# Fitting a minibinder to a bacterial ASCH domain

The surface this binder covers on a bacterial ASCH domain-containing protein combines hydrophobic side chains from strands and helices with loops rich in arginine and lysine. The binder has 65 residues and lays two helices and a short C-terminal tail across it.

Target sequence: MPLHKILLRSRPFNAIKNGTKTVEVRANKKVGRLDYAQVAEGDYMVFINQETGKSVKCLVERVTLYKDVKSLLLAEGVENTLSSGGDLEAGIKSIESITDYKKVIANKGVFAYRIKLIV

Starting binder: QKERNEEMEDRFEKQEDEFEEEYERLVEAYDNGDGDSEELRQFIKRYDAFLYKYELFEASLIGNI

The predicted pose of the binder on its target:
């Protein structure tokens, strides 16, 4: 089964590890070897804390493509998706402020991956 | 201004295109019996190192979401 390695900052990494962040978000784009459209249900995601080198392995339980960030956050839940602790508007702004994200999402959408921590 | 991040992303994308082109040339030479397996192994190491830098850059853009 495919295994996708994803580097994260500590806060989102820790939120996945402690179980509060159960949804990962990526615009429908390719970055290096990671084509986010190729991640399928049943694949694994290994998240690596880029600051510590620690990792956790997750099963991708569900892949959903949304037309925009608002739809994603309403369906998946802001608390499940973002480690920031903000409201819906803060969440939309934080995702859309990522370089290239607003334009790519408008053209190709944004993925939500529901993830289950394995270990 | 976000001009630096956009310029960096463009540079990564261009360099990735160059790596992909060279990879295709090396694989084609290997398939035609003209390839050097050590050259291909060393290229793969350079390509992997580049991809790691690109993934670090992406992580920095995504930040703490």
């Amino acid at each position: 089964m495919p295994l996708h390695k994803i580097l994260l900052r500590s806060r989102p990494f820790n939120a996945i590890k402690n179980g509060t962040k159960t949804v990962e978000v990526r615009a429908n784009k390719k970055v290096g070897r990671l084509d986010y459209a190729q991640v399928a249900e049943g694949d694994y995601m290994v998240f690596i804390n880029q600051e510590t080198g620690k990792s956790v392995k997750c099963l991708v339980e569900r892949v959903t493509l949304y037309k925009d960030v608002k739809s994603l956050l309403l369906a998946e839940g802001v608390e499940n998706t973002l480690s920031s602790g903000g409201d819906l508007e803060a969440g939309i702004k934080s995702i859309e402020s990522i370089t290239d994200y607003k334009k790519v999402i408008a053209n190709k959408g944004v993925f939500a991956y529901r993830i289950k921590l394995i270990v | 201004q976000k001009e630096r991040n956009e310029e960096m992303e463009d540079r990564f994308e261009k360099q990735e295109d160059e790596f992909e082109e060279e990879y295709e040339r090396l694989v084609e030479a290997y398939d035609n019996g003209d390839g050097d397996s050590e050259e291909l192994r060393q290229f793969i190491k350079r390509y992997d190192a580049f991809l790691y830098k690109y993934e670090l850059f992406e992580a920095s853009l995504i930040g703490n979401i």

Every structure and binding effect described here is inferred by computation, not observed in an experiment. Each step makes one or more mutations in the binder and compares the result with the reference, the best design up to that point.

## The second helix and its surroundings

What does E55→D + E58→D + A59→K do? Predicted affinity is far lower, and the variant has no reliable docked position. In the reference, binder E55 and A59 rest on target L7, while binder E58 forms a salt bridge with target R26 and a hydrogen bond with Y36. The shorter aspartates may fall short, and lysine may crowd L7.

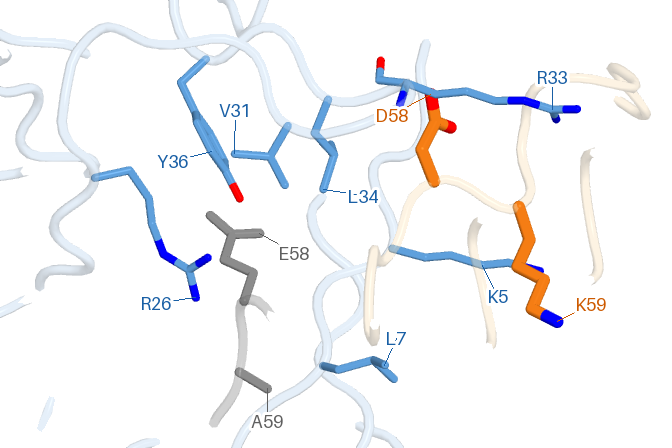
E58→D and A59→K overlaid on the reference pose, with old side chains gray, new ones orange and target residues, including L7, R26 and Y36, blue. Only one of the repeated predictions is pictured each time, with dashes for its possible hydrogen bonds; the discussion ignores those that don't recur across predictions.

How does E7→R + S60→Y fare? It raises predicted affinity and becomes the reference. Binder S60, on the second helix, only grazed target R9, and neither new side chain holds a steady contact, so the interface offers no clear explanation.

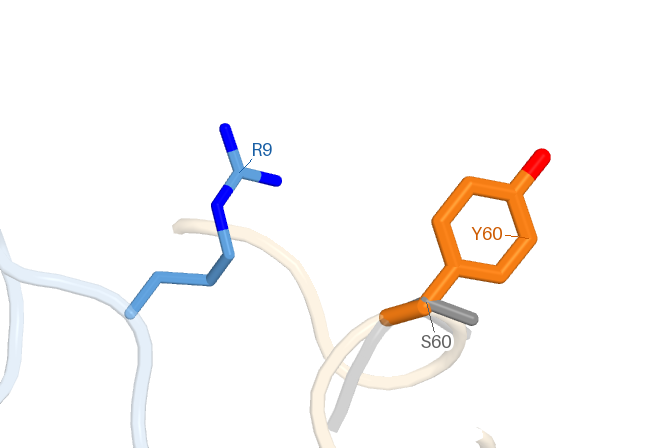
S60→Y beside target R9.

And E6→R + E55→D + E58→P? Predicted affinity drops steeply, with no trustworthy pose. Binder E6 lay against target T99, and E55 and E58 paired with target R33 and R26. Proline removes a charge and tends to break helices, making it a likely culprit, though it is not tested alone.

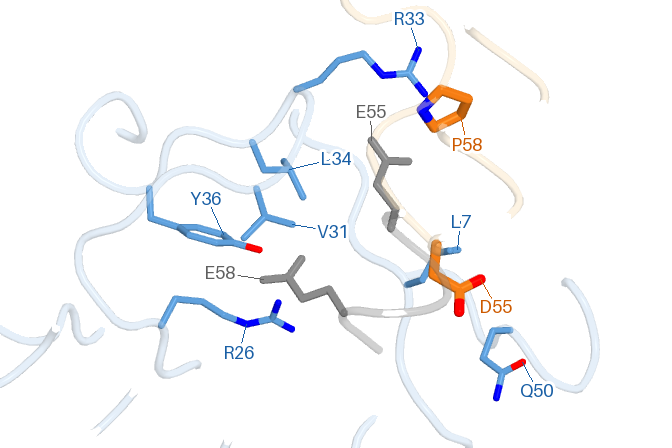
E58→P and E55→D overlaid on the reference pose, near target L7, R26, R33 and Y36.

What comes of L51→Y + I62→D? Much lower predicted affinity, and the binder cannot be placed with confidence. Its L51 touched target G32 and R33, while its I62 nestled against R26, I98 and Y101. A charge in that largely hydrophobic spot is probably costly, and the bulkier tyrosine may contribute.

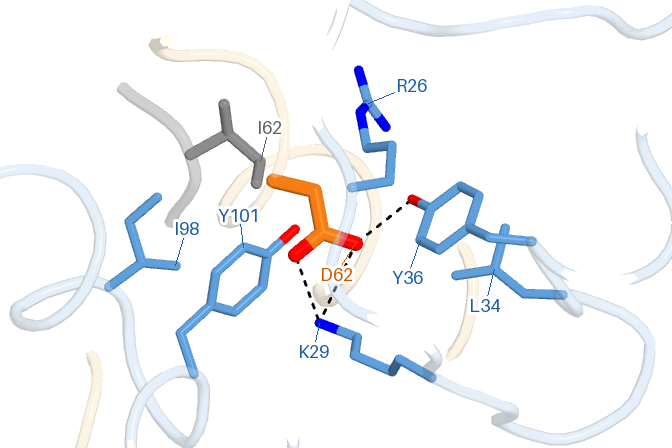
I62→D among target R26, I98 and Y101.

Where does E6→A + E20→G + G63→R lead? To far lower predicted affinity and an uncertain pose. On the first helix, the mutations shorten the side chain that met target T99 and remove a salt bridge to target K30. In the tail, they put arginine near target R9, where like charges could repel.

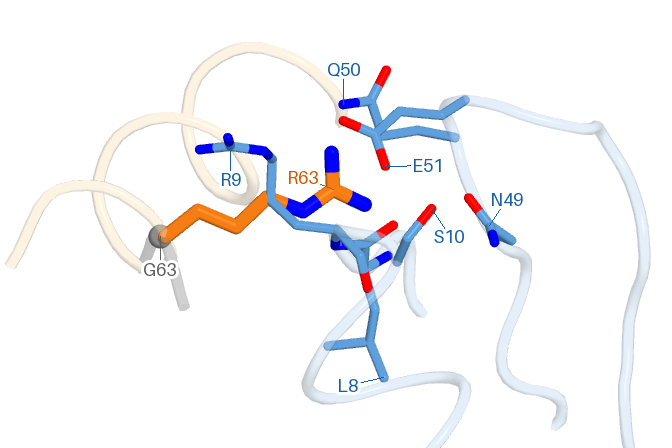
G63→R overlaid on the reference pose, near target L8, R9 and Q50.

## The tail and the target's arginine loops

What happens with L51→E + G63→D + I65→L? Predicted affinity is higher, and this is the new reference. Binder E51 keeps the leucine's packing on target G32 and R33, adding a salt bridge to R33 and a hydrogen bond to its backbone. Binder D63 settles against target R9.

At the tip of the tail, L65 retains the backbone pairing with target S83 and the contact with I98, but trades L82 and S94 for V25 and I95. Acids suit the arginines and leucine suits the hydrophobic pocket, so any of the three could be responsible.

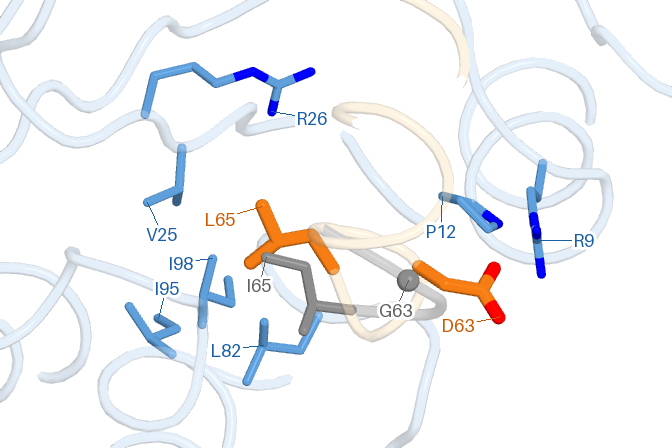
I65→L and G63→D, with target R9, V25, L82, I95 and I98.

## The patch around target L7

What does A59→E do by itself? It lowers predicted affinity sharply. The alanine sat against target L7 and L8; glutamate keeps those contacts and adds a salt bridge and a hydrogen bond with R9. Meanwhile binder Y60, which had come to lie on R9, loses that contact, and binder L65 leaves target V25. The site seems too tight and nonpolar for a long charged residue, which also fits the variant containing A59→K.

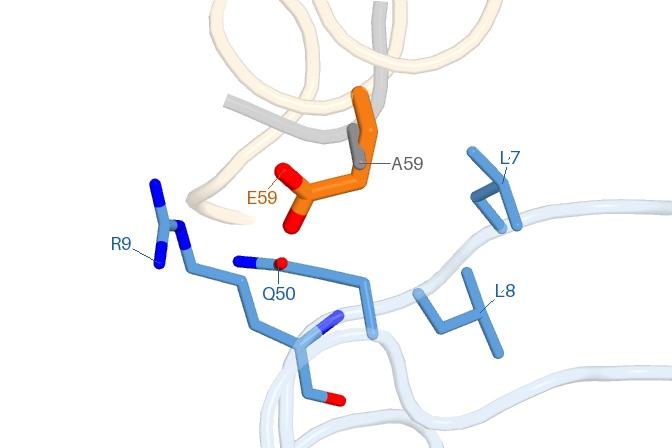
A59→E next to target L7, L8, R9 and Q50.

How about E55→F? Predicted affinity is essentially unchanged, so the reference stays. Glutamate touched target L7, whereas the ring also covers V31 and L34, and binder E58 regains links to target R26 and Y36 that had lapsed. Binder Y60 and L65 lose their contacts with R9 and V25, perhaps cancelling the gain.

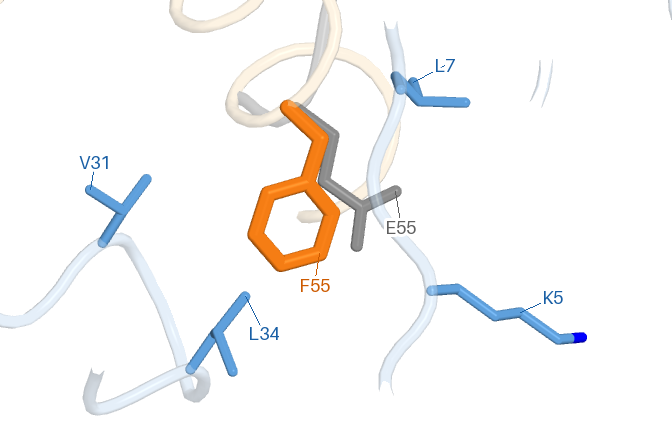
E55→F with target K5, L7, V31 and L34.

## The charged edges of the interface

What is the effect of Y47→Q + E58→Y + D63→L? Predicted affinity is much lower, and no dependable pose emerges. Binder Y47, E58 and D63 had been touching target R33, V31 and R9, respectively. Removing two acids from a binder that faces so many arginines is a plausible cause.

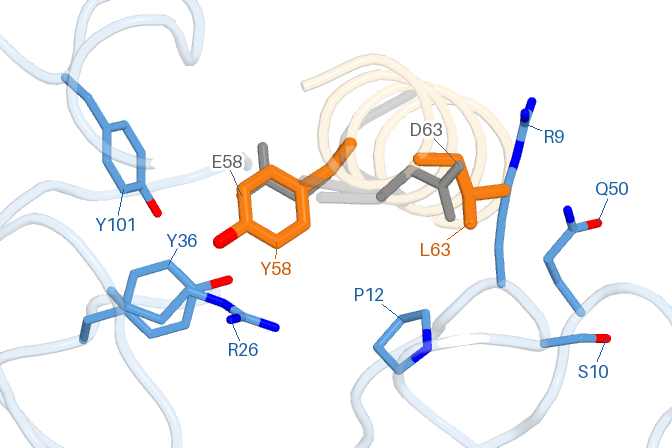
E58→Y and D63→L overlaid on the reference pose, near target R9, R26 and Y36.

What about K2→Q + E51→Q + Y60→H? Predicted affinity falls. Binder Q51 still lies on target G32 and R33 but loses both the salt bridge and the hydrogen bond, hinting that the charge matters. Binder H60 replaces packing on target R9 with a hydrogen bond, and Q2, on the first helix, only skims target S97 and T99.

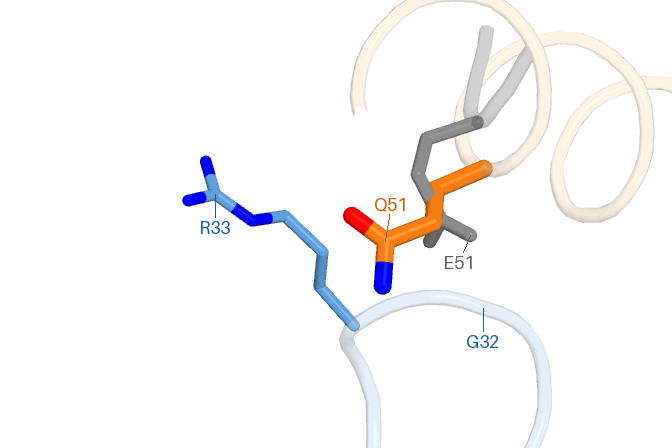
E51→Q beside target G32 and R33.

How does E16→F + E51→D + D63→Q compare? It comes out lower in predicted affinity. Binder F16 extends its contact from target G32 to V31, and Q63 adds a hydrogen bond to target R9. Binder D51 keeps the salt bridge to target R33 but loses the packing and backbone hydrogen bond, so length may count here as well as charge.

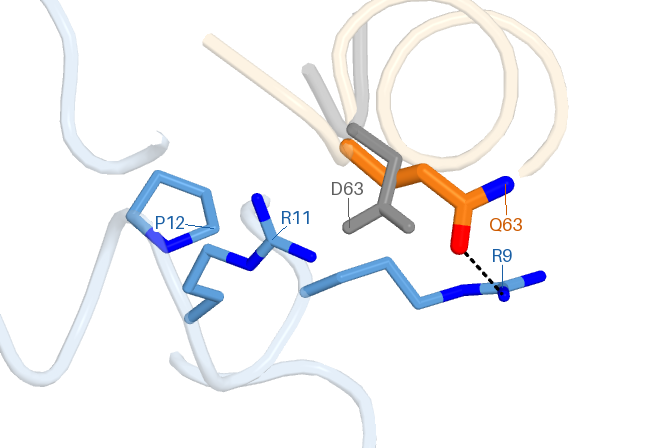
D63→Q with target R9, R11 and P12.

## The tail and the helix contacts

What does Y52→D + D63→Y + L65→Y bring? Lower predicted affinity. Binder residue 52 leaves target L7 to pair with R33, and binder E51 loses its own bridge to that arginine. Binder Y63 hardly reaches target R9. Binder Y65 touches target L82 and I95 but gives up V25, I98 and the backbone bonds to K21 and S83, as if the ring were too large for the pocket.

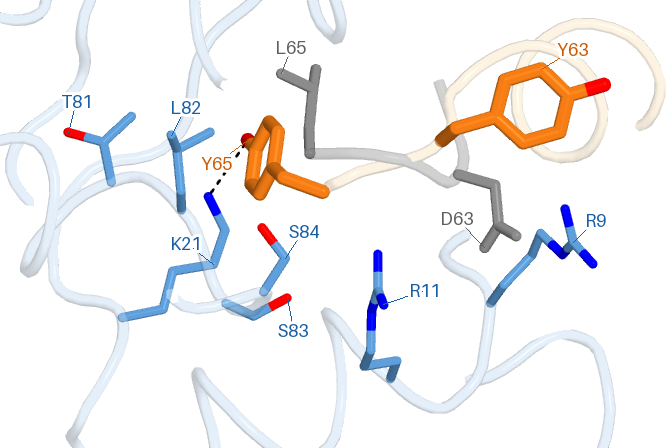
L65→Y and D63→Y, with the old binder overlaid on the new pose, near target R9, K21, L82 and S83.

What does N64→K change? Predicted affinity stays about level, and the reference is kept. The asparagine made only glancing contacts, while lysine packs on target S94, hydrogen-bonds to S97 and bonds through its backbone to S84. Such bonds may do little more than replace those to water.

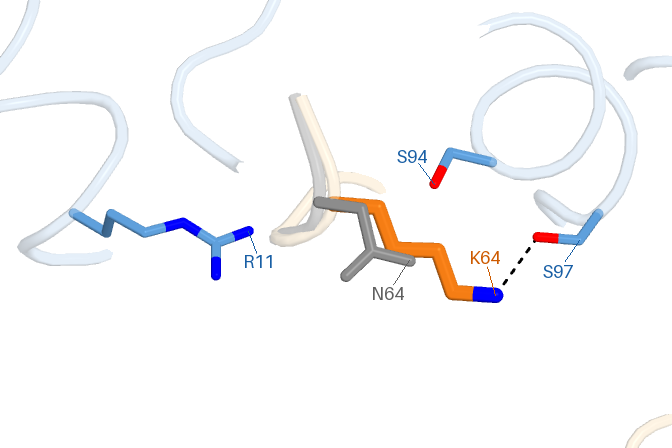
N64→K near target R11, S94 and S97.

How does E9→K + Y54→T + D63→W turn out? Predicted affinity is far lower. Binder residue 9 swaps a salt bridge with target K29 for one with D100, and W63 spreads over target R9 and R11. Binder T54 scarcely reaches target V31 and G32, which the tyrosine covered. That lost cover, or the two lost acids, could outweigh the new contacts.

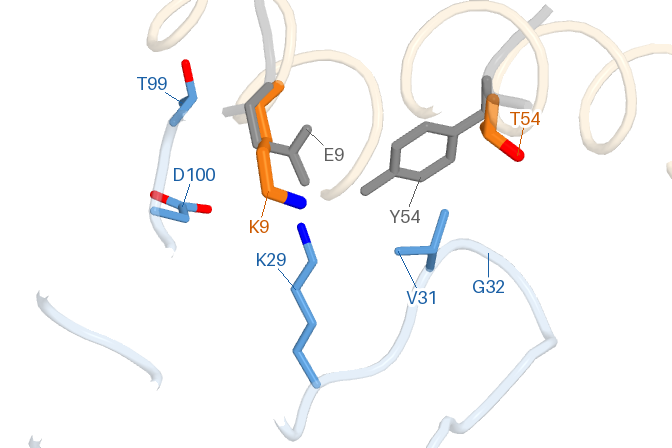
E9→K and Y54→T with target K29, V31, G32, T99 and D100.

And D48→L + E51→H + I62→V? Predicted affinity suffers a large drop, leaving no convincing pose. Both binder acids that paired with target R33 are gone, and valine has less reach than the isoleucine that rested on target I98. Either loss could loosen the second helix.

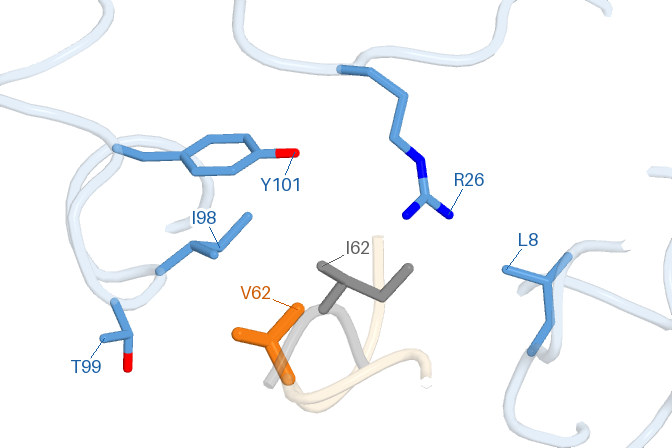
I62→V near target R26, I98 and Y101.

What results from E13→L + N64→K? The pair lowers predicted affinity. Binder E13 sat near the like charge of target D100, and leucine makes no steady contact. Binder K64 again bonds to target S84 and S97, while L65 loses its bond to target K21. Since N64→K alone was neutral, suspicion falls on E13→L, though the contacts do not show why.

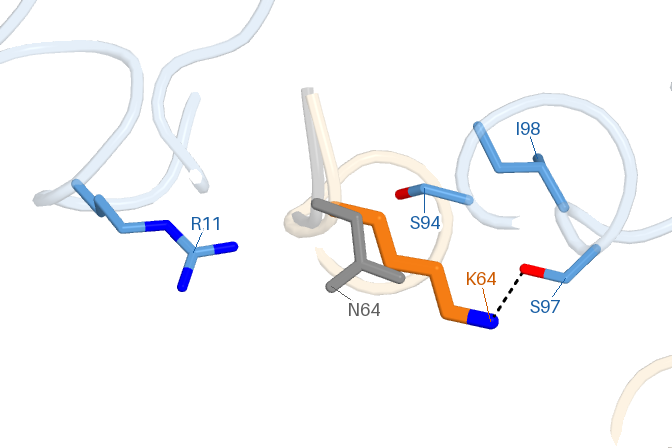
N64→K with target R11, S94, S97 and I98.

What does E6→Q + E55→F + N64→K give? Predicted affinity rises, and the variant takes over as the reference. Binder Q6 exchanges packing on target T99 for a hydrogen bond to D100, removing an acid near an acid. Binder F55 covers target L7, V31 and L34, E58 re-engages R26 and Y36, and K64 bonds to S84 and S97. E55→F and N64→K were each neutral alone, so the gain may come from E6→Q or from the combination.

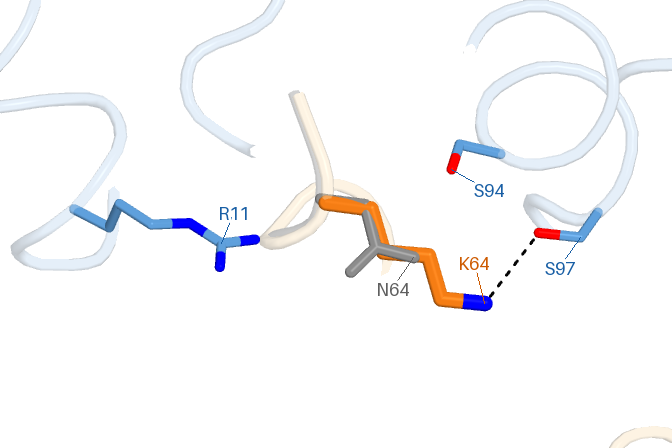
N64→K beside target R11, S94 and S97.

## The loop between the helices

What does G35→I do? Predicted affinity is higher, and the mutation is kept. Neither glycine nor isoleucine makes steady contact with the target from this binder loop. The mutation might stiffen the turn, but the contacts cannot account for the result.

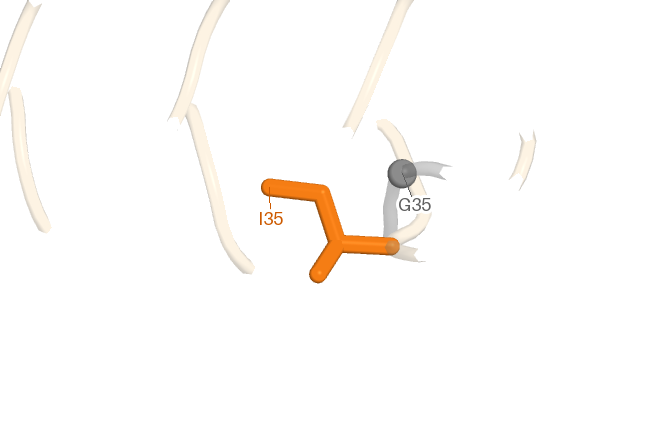
G35→I, with no target residue close enough to be drawn.

## What this target wants

The best design overall carries E6→Q + E7→R + G35→I + L51→E + E55→F + S60→Y + G63→D + N64→K + I65→L. Its predicted affinity is far higher than that of the starting binder, and its interface is modelled with confidence.

Final binder: QKERNQRMEDRFEKQEDEFEEEYERLVEAYDNGDIDSEELRQFIKRYDAFEYKYFLFEAYLIDKL

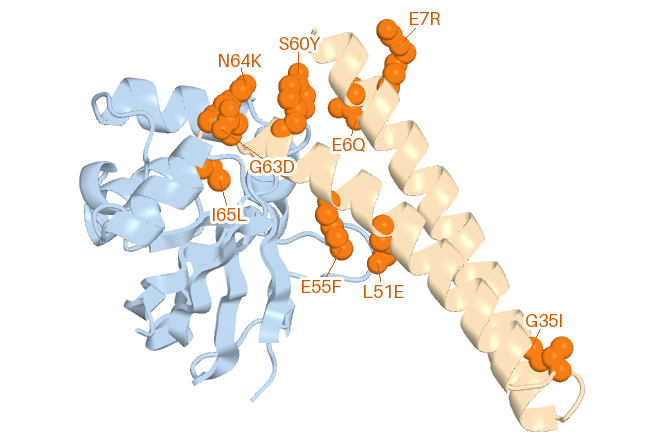
The whole final complex, with the target pale blue, the binder pale orange and side chains that differ from the start as orange spheres.

The predictions favor a second helix with a hydrophobic center. Binder Y52, F55, L56 and A59 gather around target L7, Y54 covers target V31 and G32, and I62 meets target I98. The clearest single lesson is to keep position 59 small and uncharged, while glutamate and phenylalanine perform alike at 55 when swapped alone.

Around that center, they favor acids facing the target's arginines: binder D48 and E51 at R33, E58 at R26 and D63 near R9. The tail does best ending in an aliphatic residue such as L65, with its backbone paired to target S83. On the first helix, the best design has Q6 at target D100 and E9 at target K29.

The changes to avoid, judged mostly from grouped mutations, are shortening or neutralizing the glutamates at 51 and 58, shrinking Y54, making 62 smaller or charged, and putting tyrosine at 65. A new salt bridge or hydrogen bond is no guarantee of higher predicted affinity, especially when it disturbs the packing around it.